# Ranking minibinder variants against a DUF3768 protein

The target is a DUF3768 domain-containing protein. Its binding site combines strands, helices and loops, with charged residues flanking exposed hydrophobic side chains.

Target sequence: MTEDEKKARIAELNDELRTHRSQRNGKIIVTGALIEDIHDGARMARILDAIRDFSDFNEDNDPHGEHDYGRVTVDGEEFMFKFDYYALNEEHLSEHPEDPNATIRVMSVLYASDY

The 72-residue starting minibinder: MSPIKRAEEEARKAMRIARDLIKAGDYSRGTLDAAKIFLELYVGDSNYDLSGEEDKEIIRVLKEAVEEHLNQ

A model of the two together, with the target as the first chain:
Amino acid sequence: MTEDEKKARIAELNDELRTHRSQRNGKIIVTGALIEDIHDGARMARILDAIRDFSDFNEDNDPHGEHDYGRVTVDGEEFMFKFDYYALNEEHLSEHPEDPNATIRVMSVLYASDY
Amino acid sequence: MSPIKRAEEEARKAMRIARDLIKAGDYSRGTLDAAKIFLELYVGDSNYDLSGEEDKEIIRVLKEAVEEHLNQ
């Protein structure tokens, strides 16, 4: 697999978790200051839906084409998602983010100001 | 603590908040939407370890509230 093919595969796996919210191949967490506000479910739904619907990947915000980061604005506030990749032992970063059988993929959702 | 263990604790915290609101009688659309989101994110076809007795009770309370007030 070429480096470009690996990047495309990583983007595909990240997009699947972000858009389908299926947890078989990864985890979605809400973290930082946002954890204290998750009880407002209508607002959380708008935030997660905006992240699901995000498509503005370009050379400025996604130079490696992995779809591993994005920002959305909801109700005048800015939120973000980001991906991290861990080895199955959960103690090291994955050396193969393109391989879902070797990787625990984590998408974090947080206020952009926390990053 | 590992990032994965932290993720499980944050999921549990989120669901507990919604569970406590429901037990206090809050069946507002906001609370029910939160319960539905947490069930969608953390329960079912996920690999979170939410098998403790409190976890089971939390999940039951959220599922019952969503079924009674949002589904159908």

The binder's first helix runs from target Tyr86 and Glu90 past Thr31 to Ile35, while its second meets target Ile28 and the stretch from Ile38 to Ala45. All structures and binding effects here are computed predictions, not experimental measurements. Each design is compared with its parent, the best design so far.

## 1. Ile4 to Tyr, Asn47 to Asp

Mutating Ile4 to Tyr and Asn47 to Asp is predicted to be neutral, so the parent stays. In the first helix, Tyr4 keeps target Lys27 but gives up Glu90 and Ile104. Asp47, in a loop, trades hydrogen bonding to target Lys27 for a salt bridge, which may compensate.

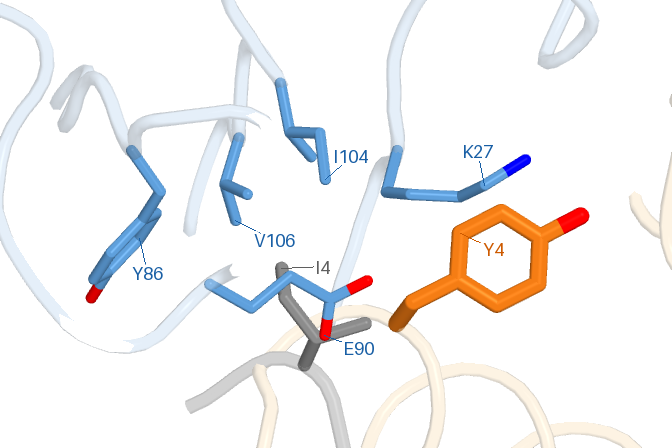
Ile4 to Tyr, old side chain gray and new orange, with target Lys27, Tyr86, Glu90 and Ile104 in blue. Throughout, dashed lines are the polar contacts of just the one model drawn; the discussion ignores those that don't recur across predictions.

## 2. Gly30 to Asn, Ser46 to Gly

With Gly30 to Asn and Ser46 to Gly, the modelled interface improves, and this design becomes the parent. Asn30, in the second helix, keeps the backbone hydrogen bond to target Gly41 and adds bonds to Asp40 and the Ala42 backbone. These plausibly outweigh the contact that loop residue Ser46 makes with target Gln23, though neither mutation is tested alone.

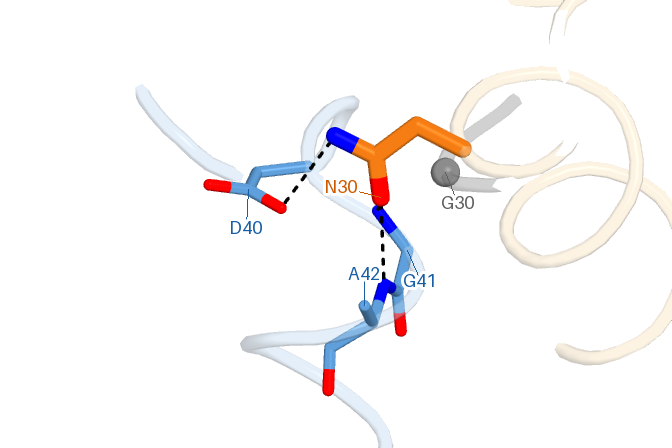
Gly30 to Asn beside target Asp40, Gly41 and Ala42.

## 3. Ala14 to Val, Leu41 to Phe

Ala14 to Val with Leu41 to Phe ranks far worse. In the parent, Ala14 rests against target Ile38 and Leu41 against target Ile28. The variant cannot be placed reliably, so crowding by the larger side chains is only an inference.

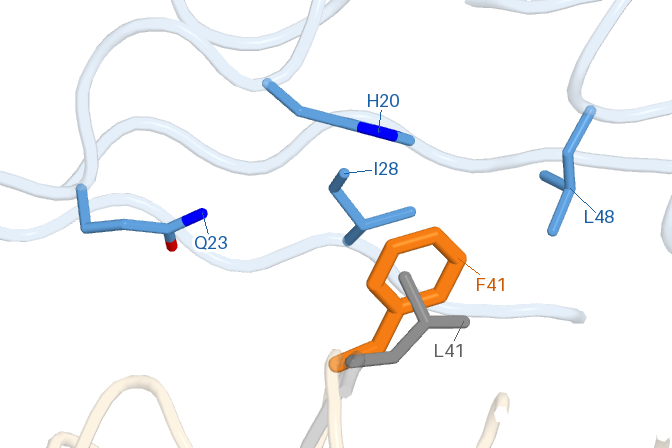
Leu41 to Phe near target His20, Gln23, Ile28 and Leu48.

## 4. Pro3 to Val, Ile4 to Asp

Changing Pro3 to Val and Ile4 to Asp brings a large predicted loss, with no dependable binding mode. The parent's Pro3 and Ile4 both touch target Tyr86, and Ile4 also reaches target Lys27, Glu90 and Ile104. Aspartate would remove hydrophobic surface and put a negative charge near that glutamate.

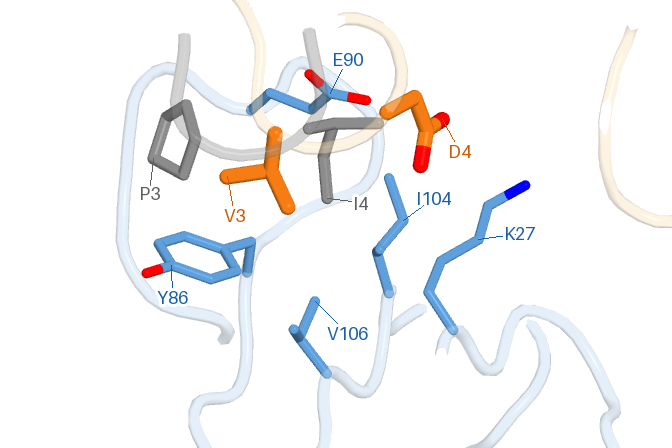
Ile4 to Asp and Pro3 to Val near target Tyr86, Glu90 and Ile104.

## 5. Asn30 to Tyr, Ala34 to Gln

Asn30 to Tyr plus Ala34 to Gln is computed to be strongly unfavorable, and no convincing complex emerges. Tyrosine probably cannot reproduce asparagine's short-range bonds around target Asp40, and glutamine may not fit where Ala34 meets target His39.

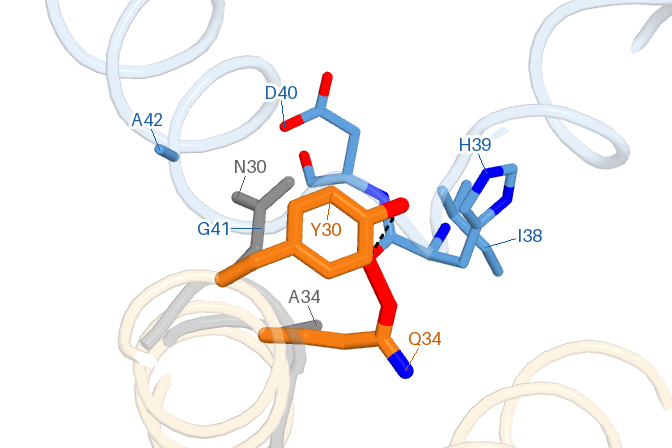
Asn30 to Tyr and Ala34 to Gln along target Ile38 through Ala42.

## 6. Ser2 to Lys, Ala34 to Tyr

Combining Ser2 to Lys with Ala34 to Tyr is predicted to be highly deleterious, leaving the binder's position uncertain. The parent's Ser2 touches target Glu90, where lysine seems chemically reasonable. Suspicion therefore falls on the added bulk against target His39, without proof.

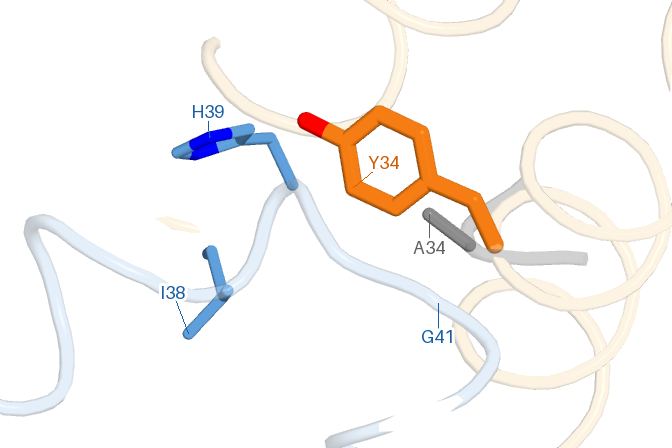
Ala34 to Tyr beside target Ile38, His39 and Gly41.

## 7. Asn30 to His, Tyr48 to Ser

The design carrying Asn30 to His and Tyr48 to Ser ranks worse. His30 still touches target Asp40 but loses asparagine's hydrogen bonds. In the binder's loop, Ser48 gives up tyrosine's contact with target Lys27 and its bond to the Ile28 backbone. Either loss could account for the result.

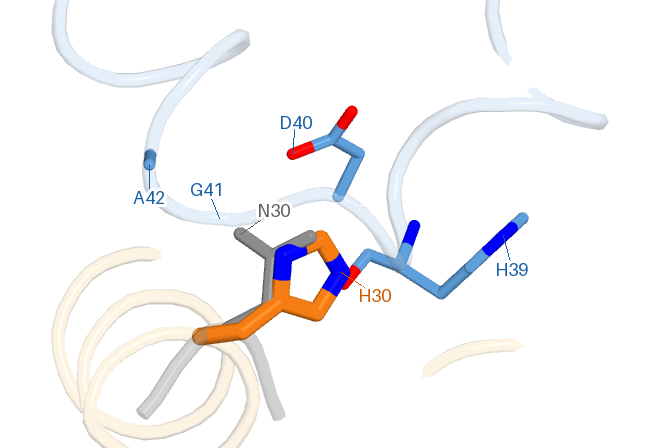
Asn30 to His beside target His39 through Ala42.

## 8. Ile4 to Lys, Phe38 to Ile

Ile4 to Lys and Phe38 to Ile together give a large predicted gain, and both are carried forward. Lys4 retains only target Glu90, while binder Ile38, like the phenylalanine, contacts target Ile38. Binder Glu10 and Ile17 now reach target Ile35. The smaller residue at 38 may let the first helix settle closer, although its effect is not isolated.

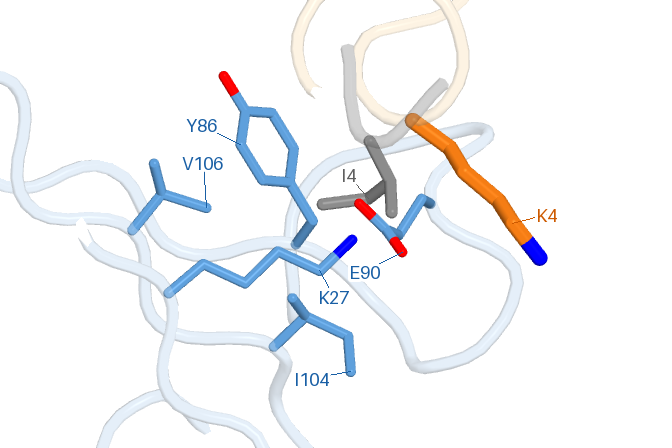
Ile4 to Lys near target Lys27, Tyr86, Glu90 and Ile104.

## 9. Pro3 to Tyr, Lys13 to Val

Pro3 to Tyr with Lys13 to Val ranks about level with the parent and is not kept. Tyr3 extends beyond target Tyr86 to Lys27 and Val106 and hydrogen-bonds to Glu90. Val13 loses lysine's salt bridge to target Glu36 and its contact with Ile35, so the effects may cancel.

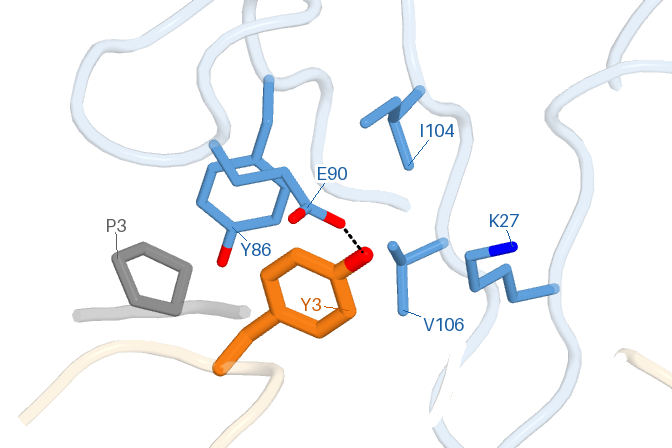
Pro3 to Tyr among target Lys27, Tyr86, Glu90 and Val106.

## 10. Lys4 to Leu, Asn30 to Ser

After Lys4 to Leu and Asn30 to Ser, the modelled interface deteriorates. Leu4 adds contacts with target Lys27, Tyr86 and Ile104. Ser30 still hydrogen-bonds to target Asp40 and Gly41, but loses the Ala42 bond and the packing against Asp40, suggesting that serine is too short. Binder Glu40 also loses its salt bridge to target Arg21.

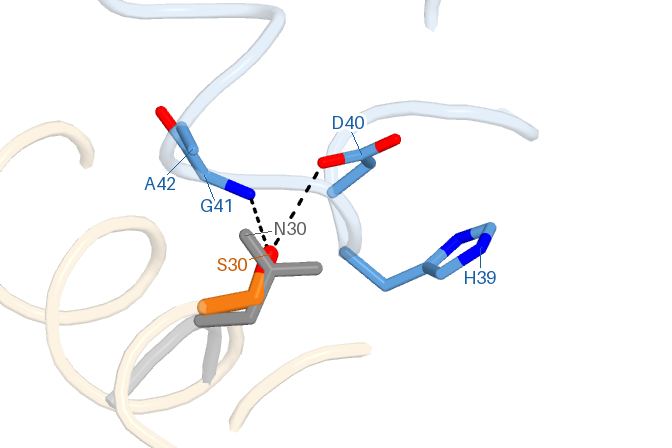
Asn30 to Ser next to target Asp40, Gly41 and Ala42.

## 11. Pro3 to Asn, Ile37 to Val

Mutating Pro3 to Asn and Ile37 to Val produces a large predicted loss. Asn3 leaves target Tyr86, and the shorter Val37 exchanges target Gly41 for Leu48 while keeping Met44 and Ala45. The binder shifts and its Glu10 separates from target Thr31, so the cost may lie in displacing the first helix.

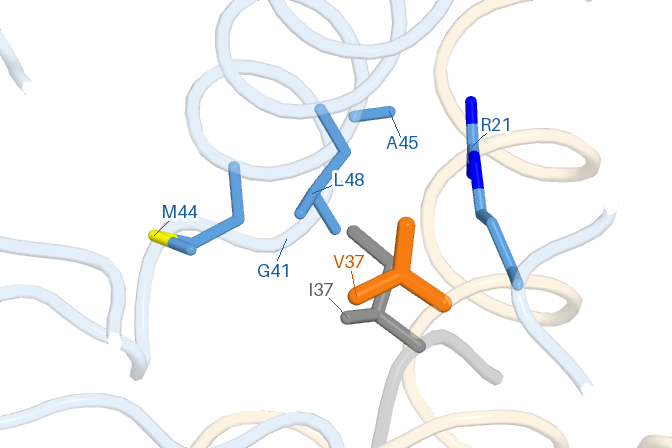
Ile37 to Val facing target Gly41, Met44, Ala45 and Leu48.

## 12. Lys4 to Asn, Ile17 to Leu

Lys4 to Asn with Ile17 to Leu ranks far worse. Asn4 gains hydrogen bonds to target Lys27 and Glu90, but Leu17 only grazes the surface where isoleucine engages target Ile35 and Ile38. Binder Ile38 and Tyr42 lose hydrophobic contacts too, suggesting that this patch is sensitive to side-chain shape.

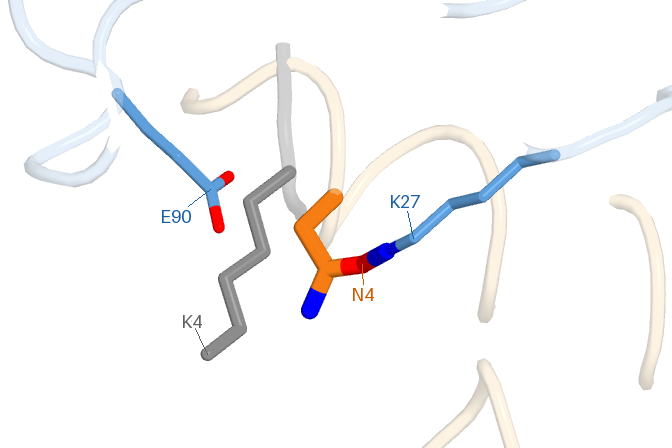
Lys4 to Asn with target Lys27 and Glu90.

## 13. Ile38 to Arg, Tyr42 to Trp

Changing binder Ile38 to Arg and Tyr42 to Trp is predicted to be severely deleterious, and the resulting placement is unreliable. Arginine would bring charge against target Ile38. Tryptophan is bulkier and lacks the hydroxyl of Tyr42, which lies on target Ile29 and hydrogen-bonds to the Val30 backbone.

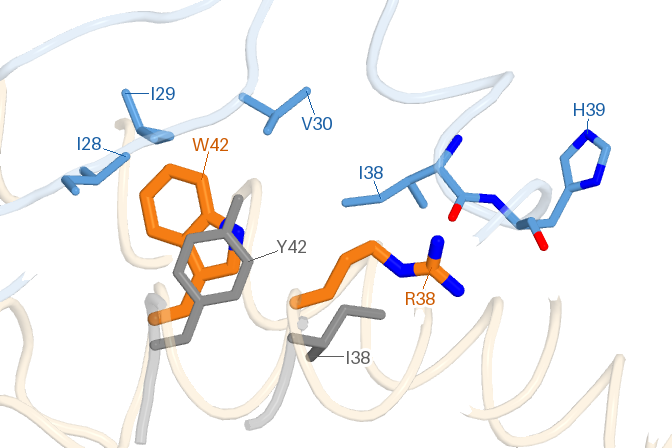
Tyr42 to Trp and Ile38 to Arg, overlaid on the parent's pose, near target Ile29, Val30 and Ile38.

## 14. Pro3 to Val, Leu41 to Met

With Pro3 to Val and Leu41 to Met, the modelled interface deteriorates sharply. Val3 keeps target Tyr86 and adds Glu90, while Met41 keeps target Ile28 and adds a backbone bond to Gln23. These contacts do not explain the drop, though binder Ile17 loses target Ile35 and the two Ile38 side chains separate.

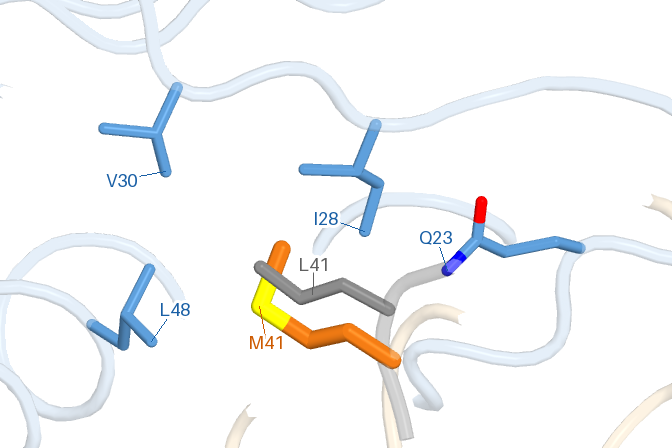
Leu41 to Met near target Gln23, Ile28, Val30 and Leu48.

## 15. Glu10 to Gln, Asn30 to Arg

Glu10 to Gln plus Asn30 to Arg is computed to be very unfavorable. Glu10 hydrogen-bonds to target Thr31, whereas Gln10 sits by target Glu36, Ile38 and His39. Arg30 forfeits asparagine's hydrogen bonds and approaches target Arg46, where repulsion is likely.

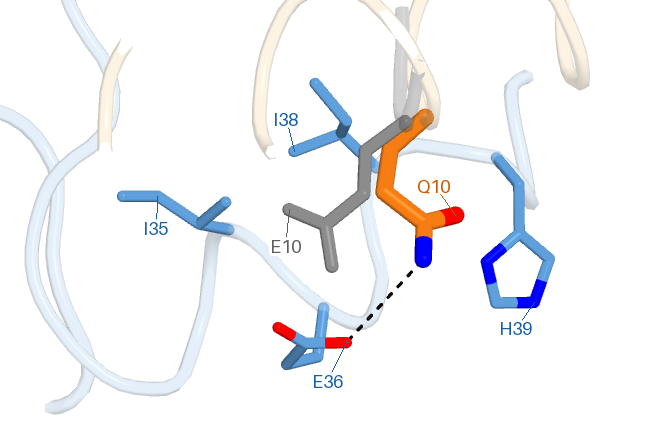
Glu10 to Gln, with the parent overlaid on the new pose, near target Glu36, Ile38 and His39.

## 16. Glu10 to Ser, Leu21 to Asn

The design with Glu10 to Ser and Leu21 to Asn ranks far worse. Ser10 bonds to the target Val30 backbone but gives up Ile29, Thr31 and Ile35. Asn21 scarcely reaches target His39, leucine's partner, and binder Ile17 loses its hydrophobic contacts, suggesting a loosened first helix.

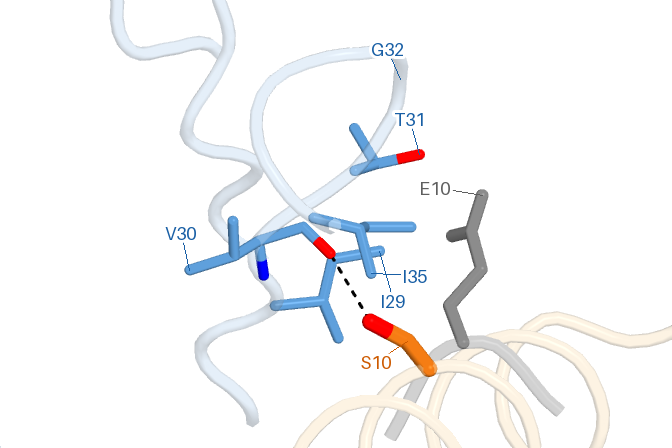
Glu10 to Ser beside target Ile29, Val30, Thr31 and Ile35.

## 17. Lys4 to Ile, Asp33 to Leu

Lys4 to Ile with Asp33 to Leu is predicted to be beneficial and becomes the parent. Ile4, the starting residue, regains target Lys27, Tyr86 and Ile104 alongside Glu90. Leu33 covers target Ala42 as well as Gly41. Both add nonpolar contact, so either may contribute.

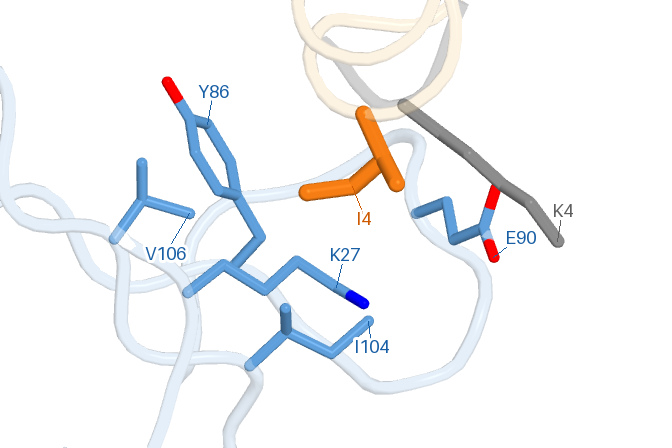
Lys4 to Ile among target Lys27, Tyr86, Glu90 and Ile104.

## 18. Ala11 to Tyr, Asn47 to Tyr

Ala11 to Tyr and Asn47 to Tyr bring a large predicted loss. Ala11 only brushes target Ile29, whereas Tyr11 reaches target Ile35, Ile38 and the backbone of Ile28 and Val30. Tyr47 swaps a hydrogen bond to target Lys27 for one to Gln23. The binder shifts, perhaps to accommodate the rings, breaking contacts made by its Pro3, Ile4 and Glu10.

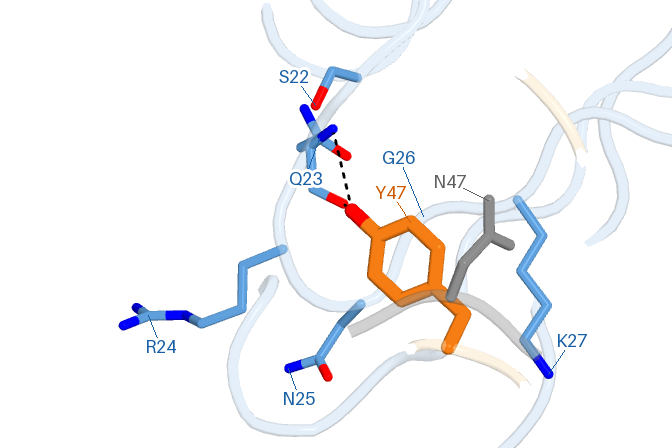
Asn47 to Tyr along target Ser22 through Lys27.

## 19. Glu10 to Val, Tyr42 to Phe

Glu10 to Val with Tyr42 to Phe is computed to be strongly unfavorable. Val10 keeps target Ile35 but loses Ile29 and Thr31. Lacking the hydroxyl, Phe42 loses the bond to the target Val30 backbone and only skims the surface. These polar groups may help position the surrounding hydrophobic contacts.

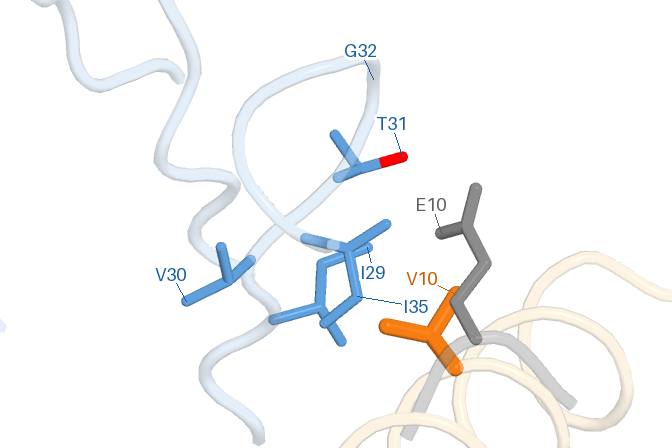
Glu10 to Val near target Ile29, Thr31 and Ile35.

## What the predictions favor

The best overall is design 17: MSPIKRAEEEARKAMRIARDLIKAGDYSRNTLLAAKIILELYVGDGNYDLSGEEDKEIIRVLKEAVEEHLNQ

It ranks far better than the start and carries Gly30 to Asn, Asp33 to Leu, Phe38 to Ile and Ser46 to Gly.

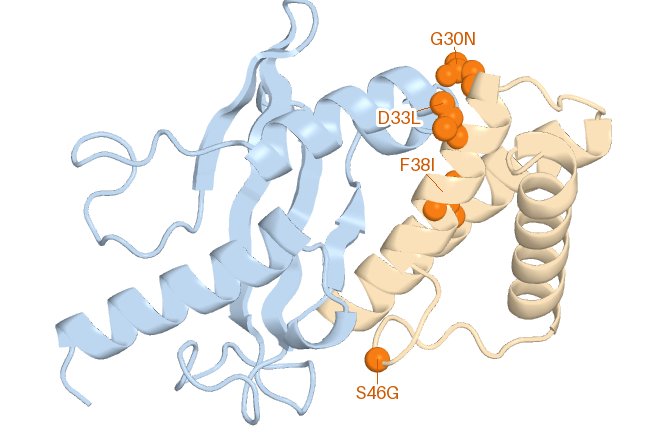
The final complex, target pale blue and binder pale orange, with side chains that differ from the start as orange spheres.

Because mutations come in pairs, preferences at single positions remain inferences. The predictions favor aliphatic side chains of the right shape: binder Ile17 and Ile38 at the target's Ile35 and Ile38 patch, Leu41 on target Ile28, and Leu33 and Ile37 along target Gly41 to Ala45. Binder Pro3 and Ile4 cover the region around target Tyr86, though lysine at 4 also appears in a favorable design.

Among polar contacts, they favor Asn30 against target Asp40 to Ala42, Glu10 against target Thr31, and Tyr42 and Tyr48 bonded to the target's strand backbone. They disfavor removing these hydrogen-bonding groups, enlarging the binder's alanines at 11, 14 and 34, and placing aspartate at 4 or arginine at 30 or 38.